# Antibody variants against a polymerase beta nucleotidyltransferase domain-containing protein

The target is a bacterial polymerase beta nucleotidyltransferase domain-containing protein.

Target sequence: MIDEQRLKQTVQHIVEAAHPSRVILFGSYGRNEATENSDLDLMIIQPRVENQIEEMIHLRQILGSIGIGIDLLIYSEAEFERRRRVPGTVHYWAHREGRTLYEAAH

Starting antibody Fv, numbered sequentially along each chain: VH: QVQLVQSGAEVKKPGASVKVSCKASGYTSDDDNTNWMRQAPGQGLEWMGWIDQETGKATYADKFQGRVTFTLDTSISTAYMELSRLRSDDTAVYYCARLEVNPNREFNEKWGQGTLVTVSS VL: DVVMTQSPLSLPVTLGQPASISCRSSQSLLLDDFVIGLHWYLQKPGQSPQLLIYLASKRAWGVPDRFSGSGSGTDFTLKISRVEAEDVGVYYCMQVYDVPYTFGQGTKLEIK

In silico complex, binder last:
Amino acid sequence: MIDEQRLKQTVQHIVEAAHPSRVILFGSYGRNEATENSDLDLMIIQPRVENQIEEMIHLRQILGSIGIGIDLLIYSEAEFERRRRVPGTVHYWAHREGRTLYEAAH
Amino acid sequence: QVQLVQSGAEVKKPGASVKVSCKASGYTSDDDNTNWMRQAPGQGLEWMGWIDQETGKATYADKFQGRVTFTLDTSISTAYMELSRLRSDDTAVYYCARLEVNPNREFNEKWGQGTLVTVSS
Amino acid sequence: DVVMTQSPLSLPVTLGQPASISCRSSQSLLLDDFVIGLHWYLQKPGQSPQLLIYLASKRAWGVPDRFSGSGSGTDFTLKISRVEAEDVGVYYCMQVYDVPYTFGQGTKLEIK
Repeated sequence: MIDEQRLKQTVQHIVEAAHPSRVILFGSYGRNEATENSDLDLMIIQPRVENQIEEMIHLRQILGSIGIGIDLLIYSEAEFERRRRVPGTVHYWAHREGRTLYEAAH
Repeated sequence: QVQLVQSGAEVKKPGASVKVSCKASGYTSDDDNTNWMRQAPGQGLEWMGWIDQETGKATYADKFQGRVTFTLDTSISTAYMELSRLRSDDTAVYYCARLEVNPNREFNEKWGQGTLVTVSS
Repeated sequence: DVVMTQSPLSLPVTLGQPASISCRSSQSLLLDDFVIGLHWYLQKPGQSPQLLIYLASKRAWGVPDRFSGSGSGTDFTLKISRVEAEDVGVYYCMQVYDVPYTFGQGTKLEIK
């Protein structure tokens, strides 16, 4: 399992690189059900997203290895807002069960 | 048991406004939306928009933008829909609805009983 | 706006027989990772609508298992394996893919 210091550093690197509006810890970590083999699931919400795959690759290169599996889901603010109200989407569960690790000021 | 109870029927003249209330009971959280729909007599359902229970931010269908306002009074667990500049074709039953989720992550949706608004000249 | 088209608009059925209602969307309702933004509702006479099926195929909590939903892309089906008297009413599909959310015209199910 990832320790809080490593998690804080990871989030800080994401914030500096991507300037997100919000970073949400979700999945097994967000539900307090994580084990030693659990991936770190992060949802990264940005004002705009041109290409999700390219952004994910870019962020993985910046983060490098952090000693555990990391799953990065990247969405625009508009897409997150549209989908989080739909029951059963990953956006819905991230919003309901996730822990916000970073939120930009207005 | 969750429940939505709406205010009573209203009769309005063209050009007036109407405000429909939707009181919630039995909910343990406010992390869902209150959706608003309407149904003209003998017609189908029409979505008007929602208000986010958590933030108070509303989203309106374009057709109603500028005429409808959704608000919350969380102290009495009540959502409101106000429709202004009423026309005869606004005659409809107005419904509120909220999502319900159980511990098994299964969903249902509760609807209020409906509020008939009649707009007559 | 996404247009939802139901057929048939009127469906007379004999008690105990199966029923099938079709709904077609003007575009794909795929949200992400096999999640489909399509709900089914029943409005019984004189009542508010009630959710039957969400995300095309999942039964709402408390809905009898004689109701099932299927479909993908733009074509969706609600099935009732054996119609009971309490199933009388108007059935609506609704897309939740994009705002404004939109309903089909309704299918009136009656016992003949």

All structures and changes in binding are computed predictions, not laboratory measurements.

## VH R105G

Carrying VH R105G, the binder is predicted to bind worse than the starting design. In CDR-H3, VH R105 lies against target W93 and forms a salt bridge with target E97, although it also sits near the positive charge of target R31. Glycine only grazes W93. Elsewhere, VH N33 loses its hydrogen bond to target R85, and VH L99 loses contact with target Y92.

The arginine's packing and charge pairing probably outweigh any repulsion from R31. The starting design remains the current lead.

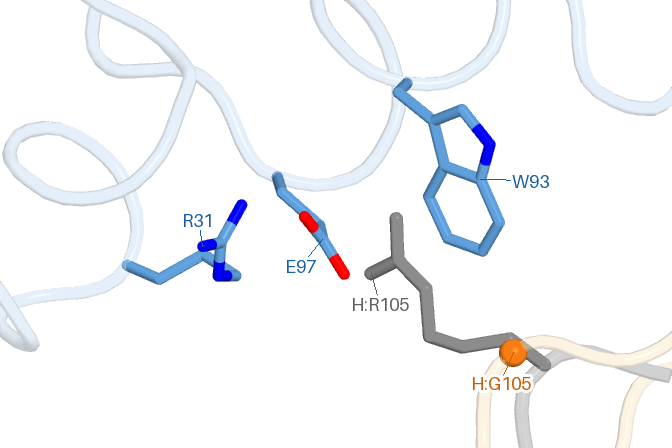
VH R105G, with the old side chain in gray, the new residue in orange, and target R31, W93 and E97 in blue. In every panel, a dashed line is a polar contact in that particular model; the description keeps to bonds found in a majority of the models.

## VH D31K

It seems that VH D31K, placed in the current lead, is favorable to predicted binding. This CDR-H1 aspartate forms a salt bridge with target R96, whereas the lysine rests against target H95. Next door, VH D32 takes over the bridge to R96 and gains a hydrogen bond to target Y92. Meanwhile, VL V96 loses contact with target V86, and VL D32 comes near the similarly charged target E79.

Reversing a paired charge looks costly, but here the loop appears to benefit because a neighbor inherits the partner. VH K31 is carried forward.

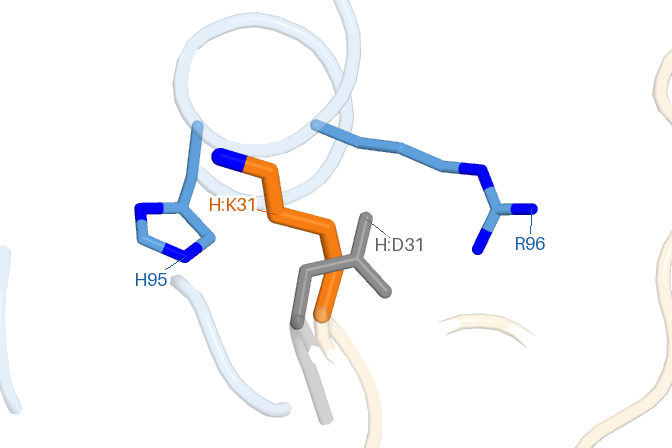
VH D31K beside target H95 and R96.

## VL D32F

With VL D32F, the binder is expected to bind the target about as before. The replacement removes a CDR-L1 negative charge from beside target E79 and sets an aromatic ring against target Q52, Y75 and H91. Both changes look helpful on paper, so the contacts do not explain the absence of a gain. The current lead keeps its aspartate.

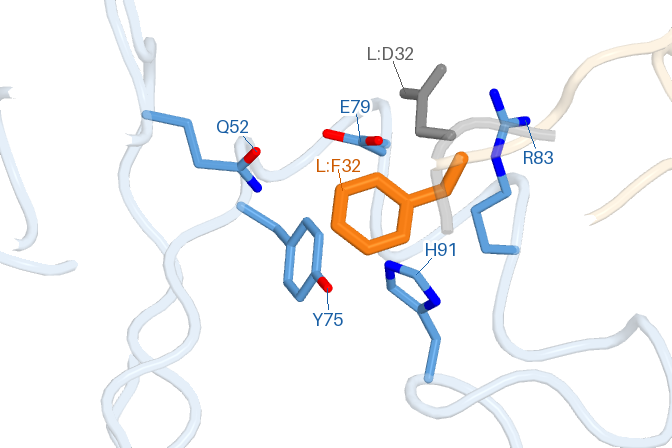
VL D32F among target Q52, Y75, E79, R83 and H91.

## VH D52W and VH F107Y

Carrying VH D52W and VH F107Y, the binder is predicted to bind far worse than the current lead. Before replacement, VH D52 in CDR-H2 forms salt bridges with target R84 and R85, while VH F107 in CDR-H3 covers target P87, G88, Y92 and W93. The new design cannot be placed reliably on the target, so its contacts are unknown.

Tryptophan offers no negative charge to the arginines, and tyrosine brings a hydroxyl to a largely nonpolar patch. Either could be harmful, and this design cannot separate them. Neither is kept.

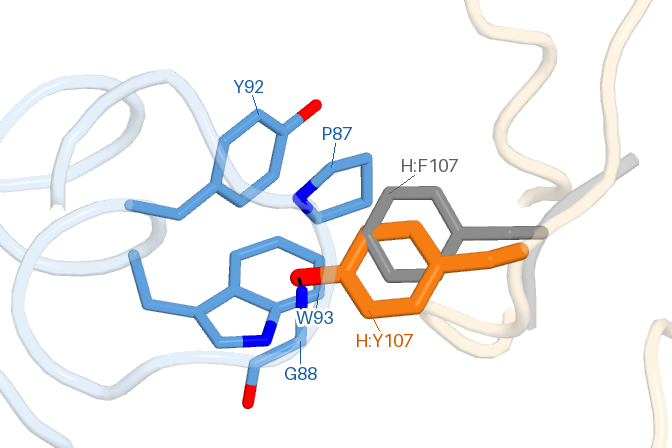
VH F107Y with target P87, G88, Y92 and W93.

## VH F107I and VL F34G

Placed together in the current lead, VH F107I and VL F34G appear to favor binding in the prediction. Isoleucine retains the contacts with target P87, Y92 and W93, giving up only G88. VL position 34, in CDR-L1, has no consistent target contact as either phenylalanine or glycine. Nearby, VH V101 now meets target W93, and VL D33 meets target H91.

Smaller side chains may let both loops settle more closely, but the credit belongs to the pair, and both replacements are carried forward.

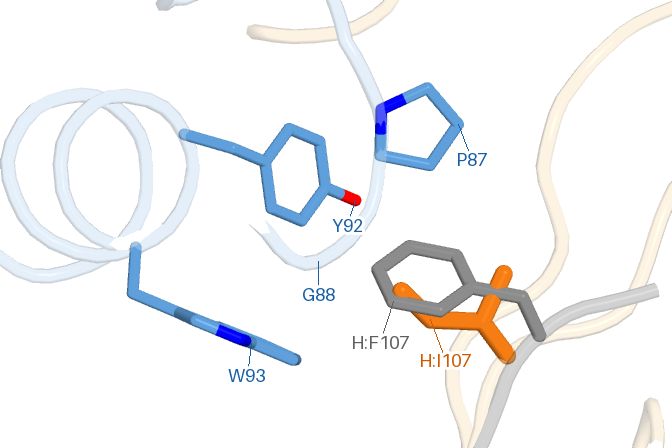
VH F107I beside target P87, G88, Y92 and W93.

## VH I107Y

Given VH I107Y, the binder is now predicted to bind the target far less readily. Like isoleucine, tyrosine contacts target P87, Y92 and W93. It also reaches target G88 and forms hydrogen bonds to the G88 backbone and to W93, while VH R105 stops packing against target R31.

Extra contacts do not guarantee a better design, and these do not explain the large drop. One possibility is that fitting the ring and stripping water from its hydroxyl cost more than the hydrogen bonds return. VH I107 stays.

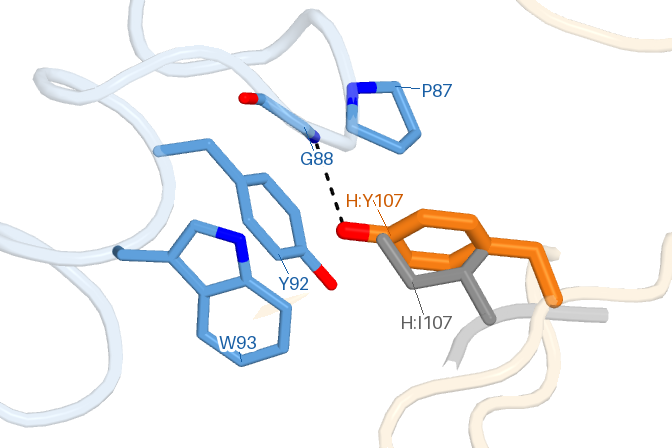
VH I107Y alongside target P87, G88, Y92 and W93.

## VH L99K

Carrying VH L99K, the binder is expected to bind worse than the current lead. This CDR-H3 leucine sits against target P87 and Y92, sharing a patch with VH I107. Lysine keeps the P87 contact but loses Y92 and gains no salt bridge. A branched, nonpolar side chain probably suits these rings better than a flexible one with an unpaired charge. The leucine is retained.

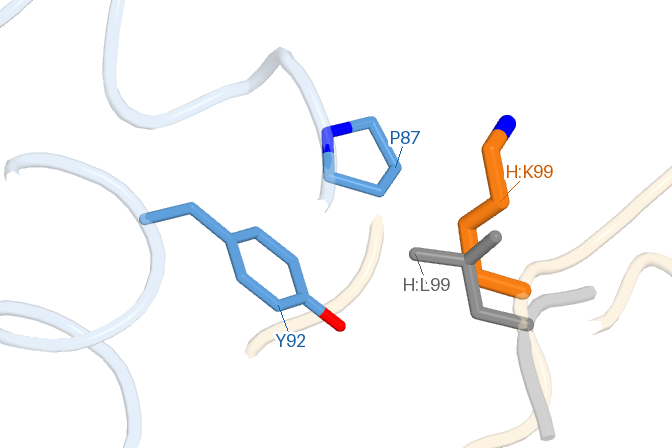
VH L99K near target P87 and Y92.

## VH N33F and VL D33G

It seems that VH N33F and VL D33G, added together to the current lead, are of little consequence for predicted binding. In CDR-H1, phenylalanine leans on target R85, which the asparagine only brushes. In CDR-L1, glycine gives up the aspartate's hydrogen bond to the target V90 backbone and its contact with target H91. VH D52 also loses its salt bridge to R85, and VL D32 shifts its packing from target E79 to Y75.

Gains and losses may cancel, or each replacement may matter little. The current lead is unchanged.

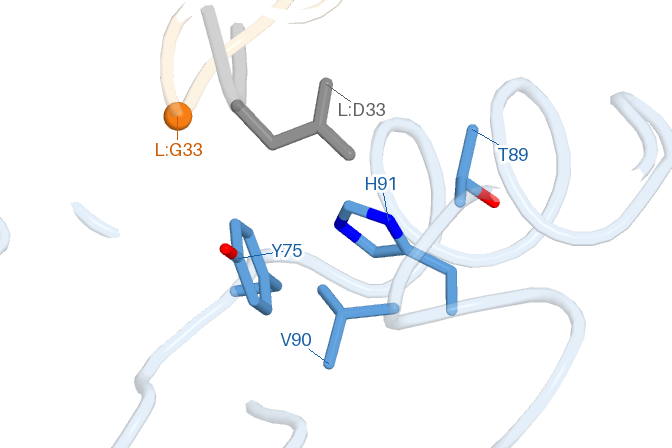
VL D33G with target Y75, T89, V90 and H91.

## VH S29F

With VH S29F, the modelled binder engages the target far less readily. The CDR-H1 serine makes only glancing contact with target R96, and phenylalanine finds no steady partner. The binder shifts on the target: VH K31 stops packing against target H95 and R96, and VH L99 leaves target P87.

New contacts do not compensate. They include a backbone hydrogen bond from VH K31 to R96, a hydrogen bond from VH E100 to target Y92, and VH N102 against target W93. The small serine may support a loop shape that positions its neighbors, and it stays.

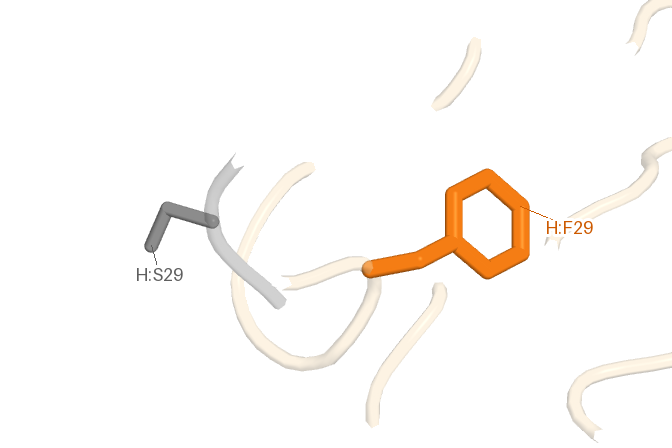
VH S29F, with the old binder laid onto the new pose and no target residue close enough to draw.

## VH S29F and VH R105G

Carrying both VH S29F and VH R105G, the binder is computed to bind far worse than the current lead. The pair removes the serine near target R96 and the arginine that lies along target R31, W93 and E97, bridging to E97. No dependable arrangement of the complex emerges. Each replacement is unfavorable alone in an earlier design, and there is no sign that one rescues the other. Both are dropped.

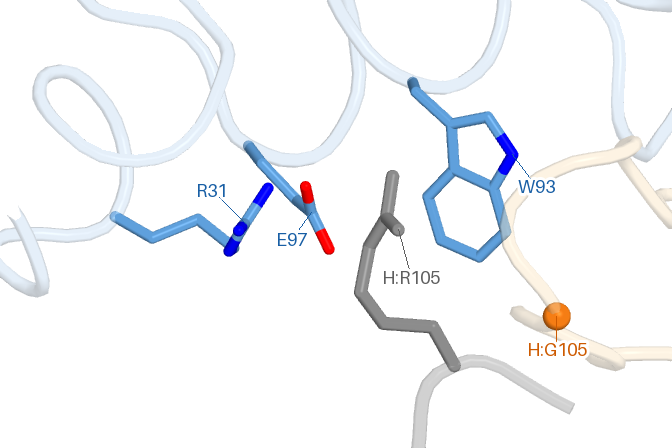
VH R105G, with the variant laid onto the earlier design's pose beside target R31, W93 and E97.

## VH D52T and VH R105K

In the current lead, VH D52T and VH R105K together seem strongly unfavorable to predicted binding. The original residues pair with opposite charges, VH D52 with target R84 and R85, and VH R105 with target E97. The variant's placement is too uncertain to assign contacts.

Threonine lacks the aspartate's charge. Lysine stays positive but lacks arginine's flat guanidinium group, which may matter beside target W93. We cannot tell how much each contributes, and neither is adopted.

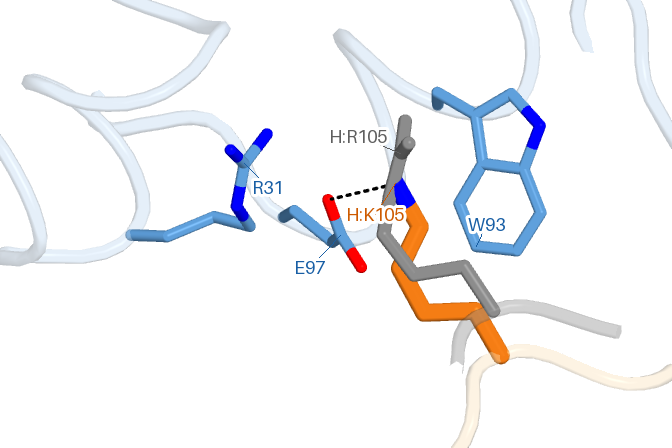
VH R105K with target R31, W93 and E97.

## VH D32W

Given VH D32W, the binder is expected to bind the target much less readily. This is the CDR-H1 aspartate that holds the salt bridge to target R96 in the current lead. With tryptophan, the prediction yields no trustworthy bound structure. Because the replacement comes alone, the loss traces to this position, though the cause could be missing charge, added bulk or both. VH D32 is kept.

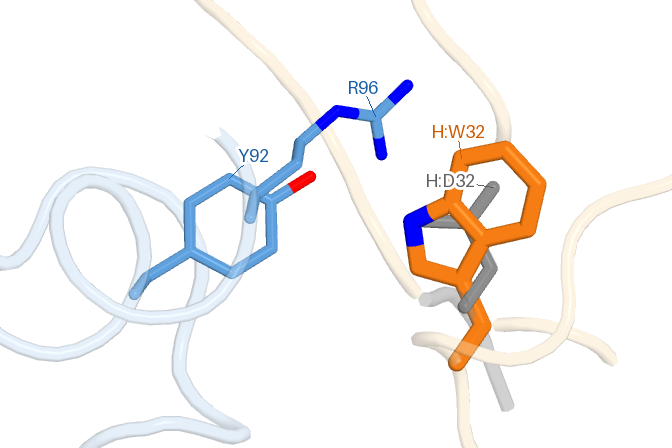
VH D32W near target Y92 and R96.

## VH I107L and VL D32P

Carrying VH I107L and VL D32P, the binder is predicted to bind much like the current lead. Leucine holds target P87 and W93 but loses Y92. Proline stays against target E79 without the aspartate's like charge, and also reaches target R83. Elsewhere, VL D33 gains contact with target T89, and VL D98 forms a salt bridge with target R82.

Another aliphatic residue appears tolerable at VH position 107, although gains in VL could mask a cost. Neither replacement is carried forward.

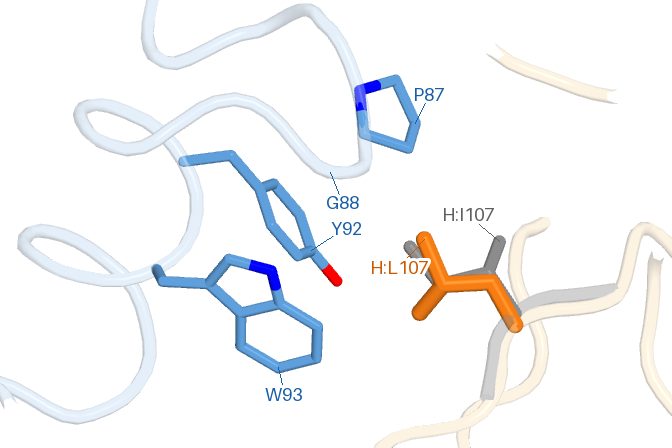
VH I107L among target P87, G88, Y92 and W93.

## VH R105G and VL D32I

It seems that VH R105G and VL D32I, placed in the current lead, are highly unfavorable to modelled binding. Glycine again only skims target W93, losing the salt bridge to target E97 and the packing against R31. Isoleucine removes the like charge beside target E79 while touching both E79 and Y75, but VL D33 loses contact with target H91.

The missing arginine is the likelier cause, since VH R105G is unfavorable alone and other designs tolerate changes at VL position 32. The current lead stands.

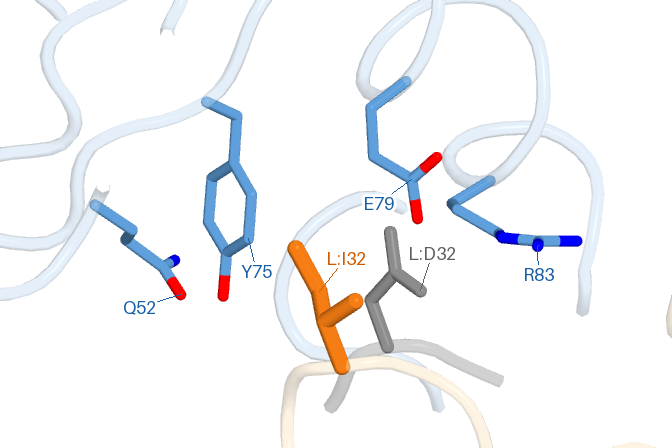
VL D32I beside target Q52, Y75, E79 and R83.

## VL V35N

With VL V35N, the binder is now predicted to bind the target more readily. The CDR-L1 valine just brushes target T89, and asparagine makes similarly light contact with target G88, T89 and V90. The clearer changes involve its neighbors: VL D32 gains contact with target Y75 and a hydrogen bond to target H91, while VL D33 settles against T89.

The benefit is probably indirect, with the polar side chain helping to position the loop. VL N35 is kept.

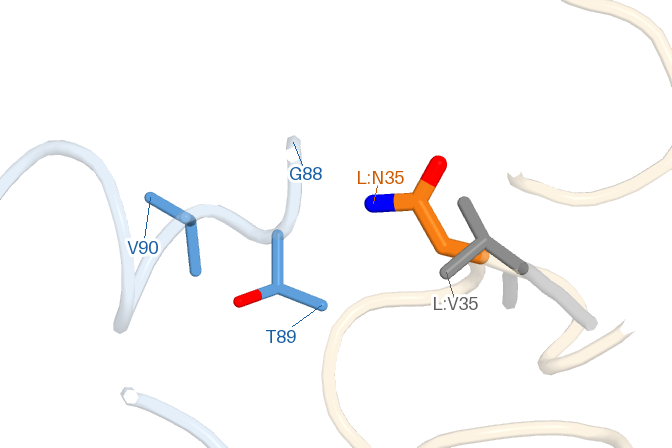
VL V35N with target G88, T89 and V90.

## The resulting design

The best design overall combines VH D31K, VH F107I, VL F34G and VL V35N. It ranks far above the start in predicted binding, and its interface is modelled with confidence.

Final sequence: VH: QVQLVQSGAEVKKPGASVKVSCKASGYTSDKDNTNWMRQAPGQGLEWMGWIDQETGKATYADKFQGRVTFTLDTSISTAYMELSRLRSDDTAVYYCARLEVNPNREINEKWGQGTLVTVSS VL: DVVMTQSPLSLPVTLGQPASISCRSSQSLLLDDGNIGLHWYLQKPGQSPQLLIYLASKRAWGVPDRFSGSGSGTDFTLKISRVEAEDVGVYYCMQVYDVPYTFGQGTKLEIK

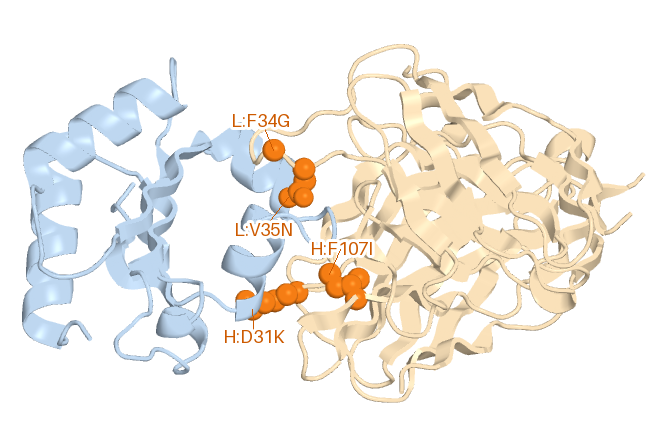
The whole final complex, with the target in pale blue, the binder in pale orange, and side chains that differ from the start as orange spheres.

## What this target wants from a binder

The predictions favor a nonpolar center flanked by paired charges. VH L99, V101 and I107 supply branched aliphatic side chains for the patch formed by target P87, Y92 and W93. Around them, the favored residues are aspartate at VH 32 for target R96 and arginine at VH 105 for target W93 and E97. Aspartate at VH 52 appears to suit target R84 and R85, though it is only ever replaced alongside another residue.

At the edges, the predictions prefer lysine at VH 31, against target H95, and asparagine at VL 35, with CDR-L1 lying along target T89 to H91. VL position 32 seems comparatively permissive.

They argue against bulky aromatics at VH 29 or 32, lysine at VH 99, glycine at VH 105 and tyrosine at VH 107, even when such a replacement brings extra hydrogen bonds.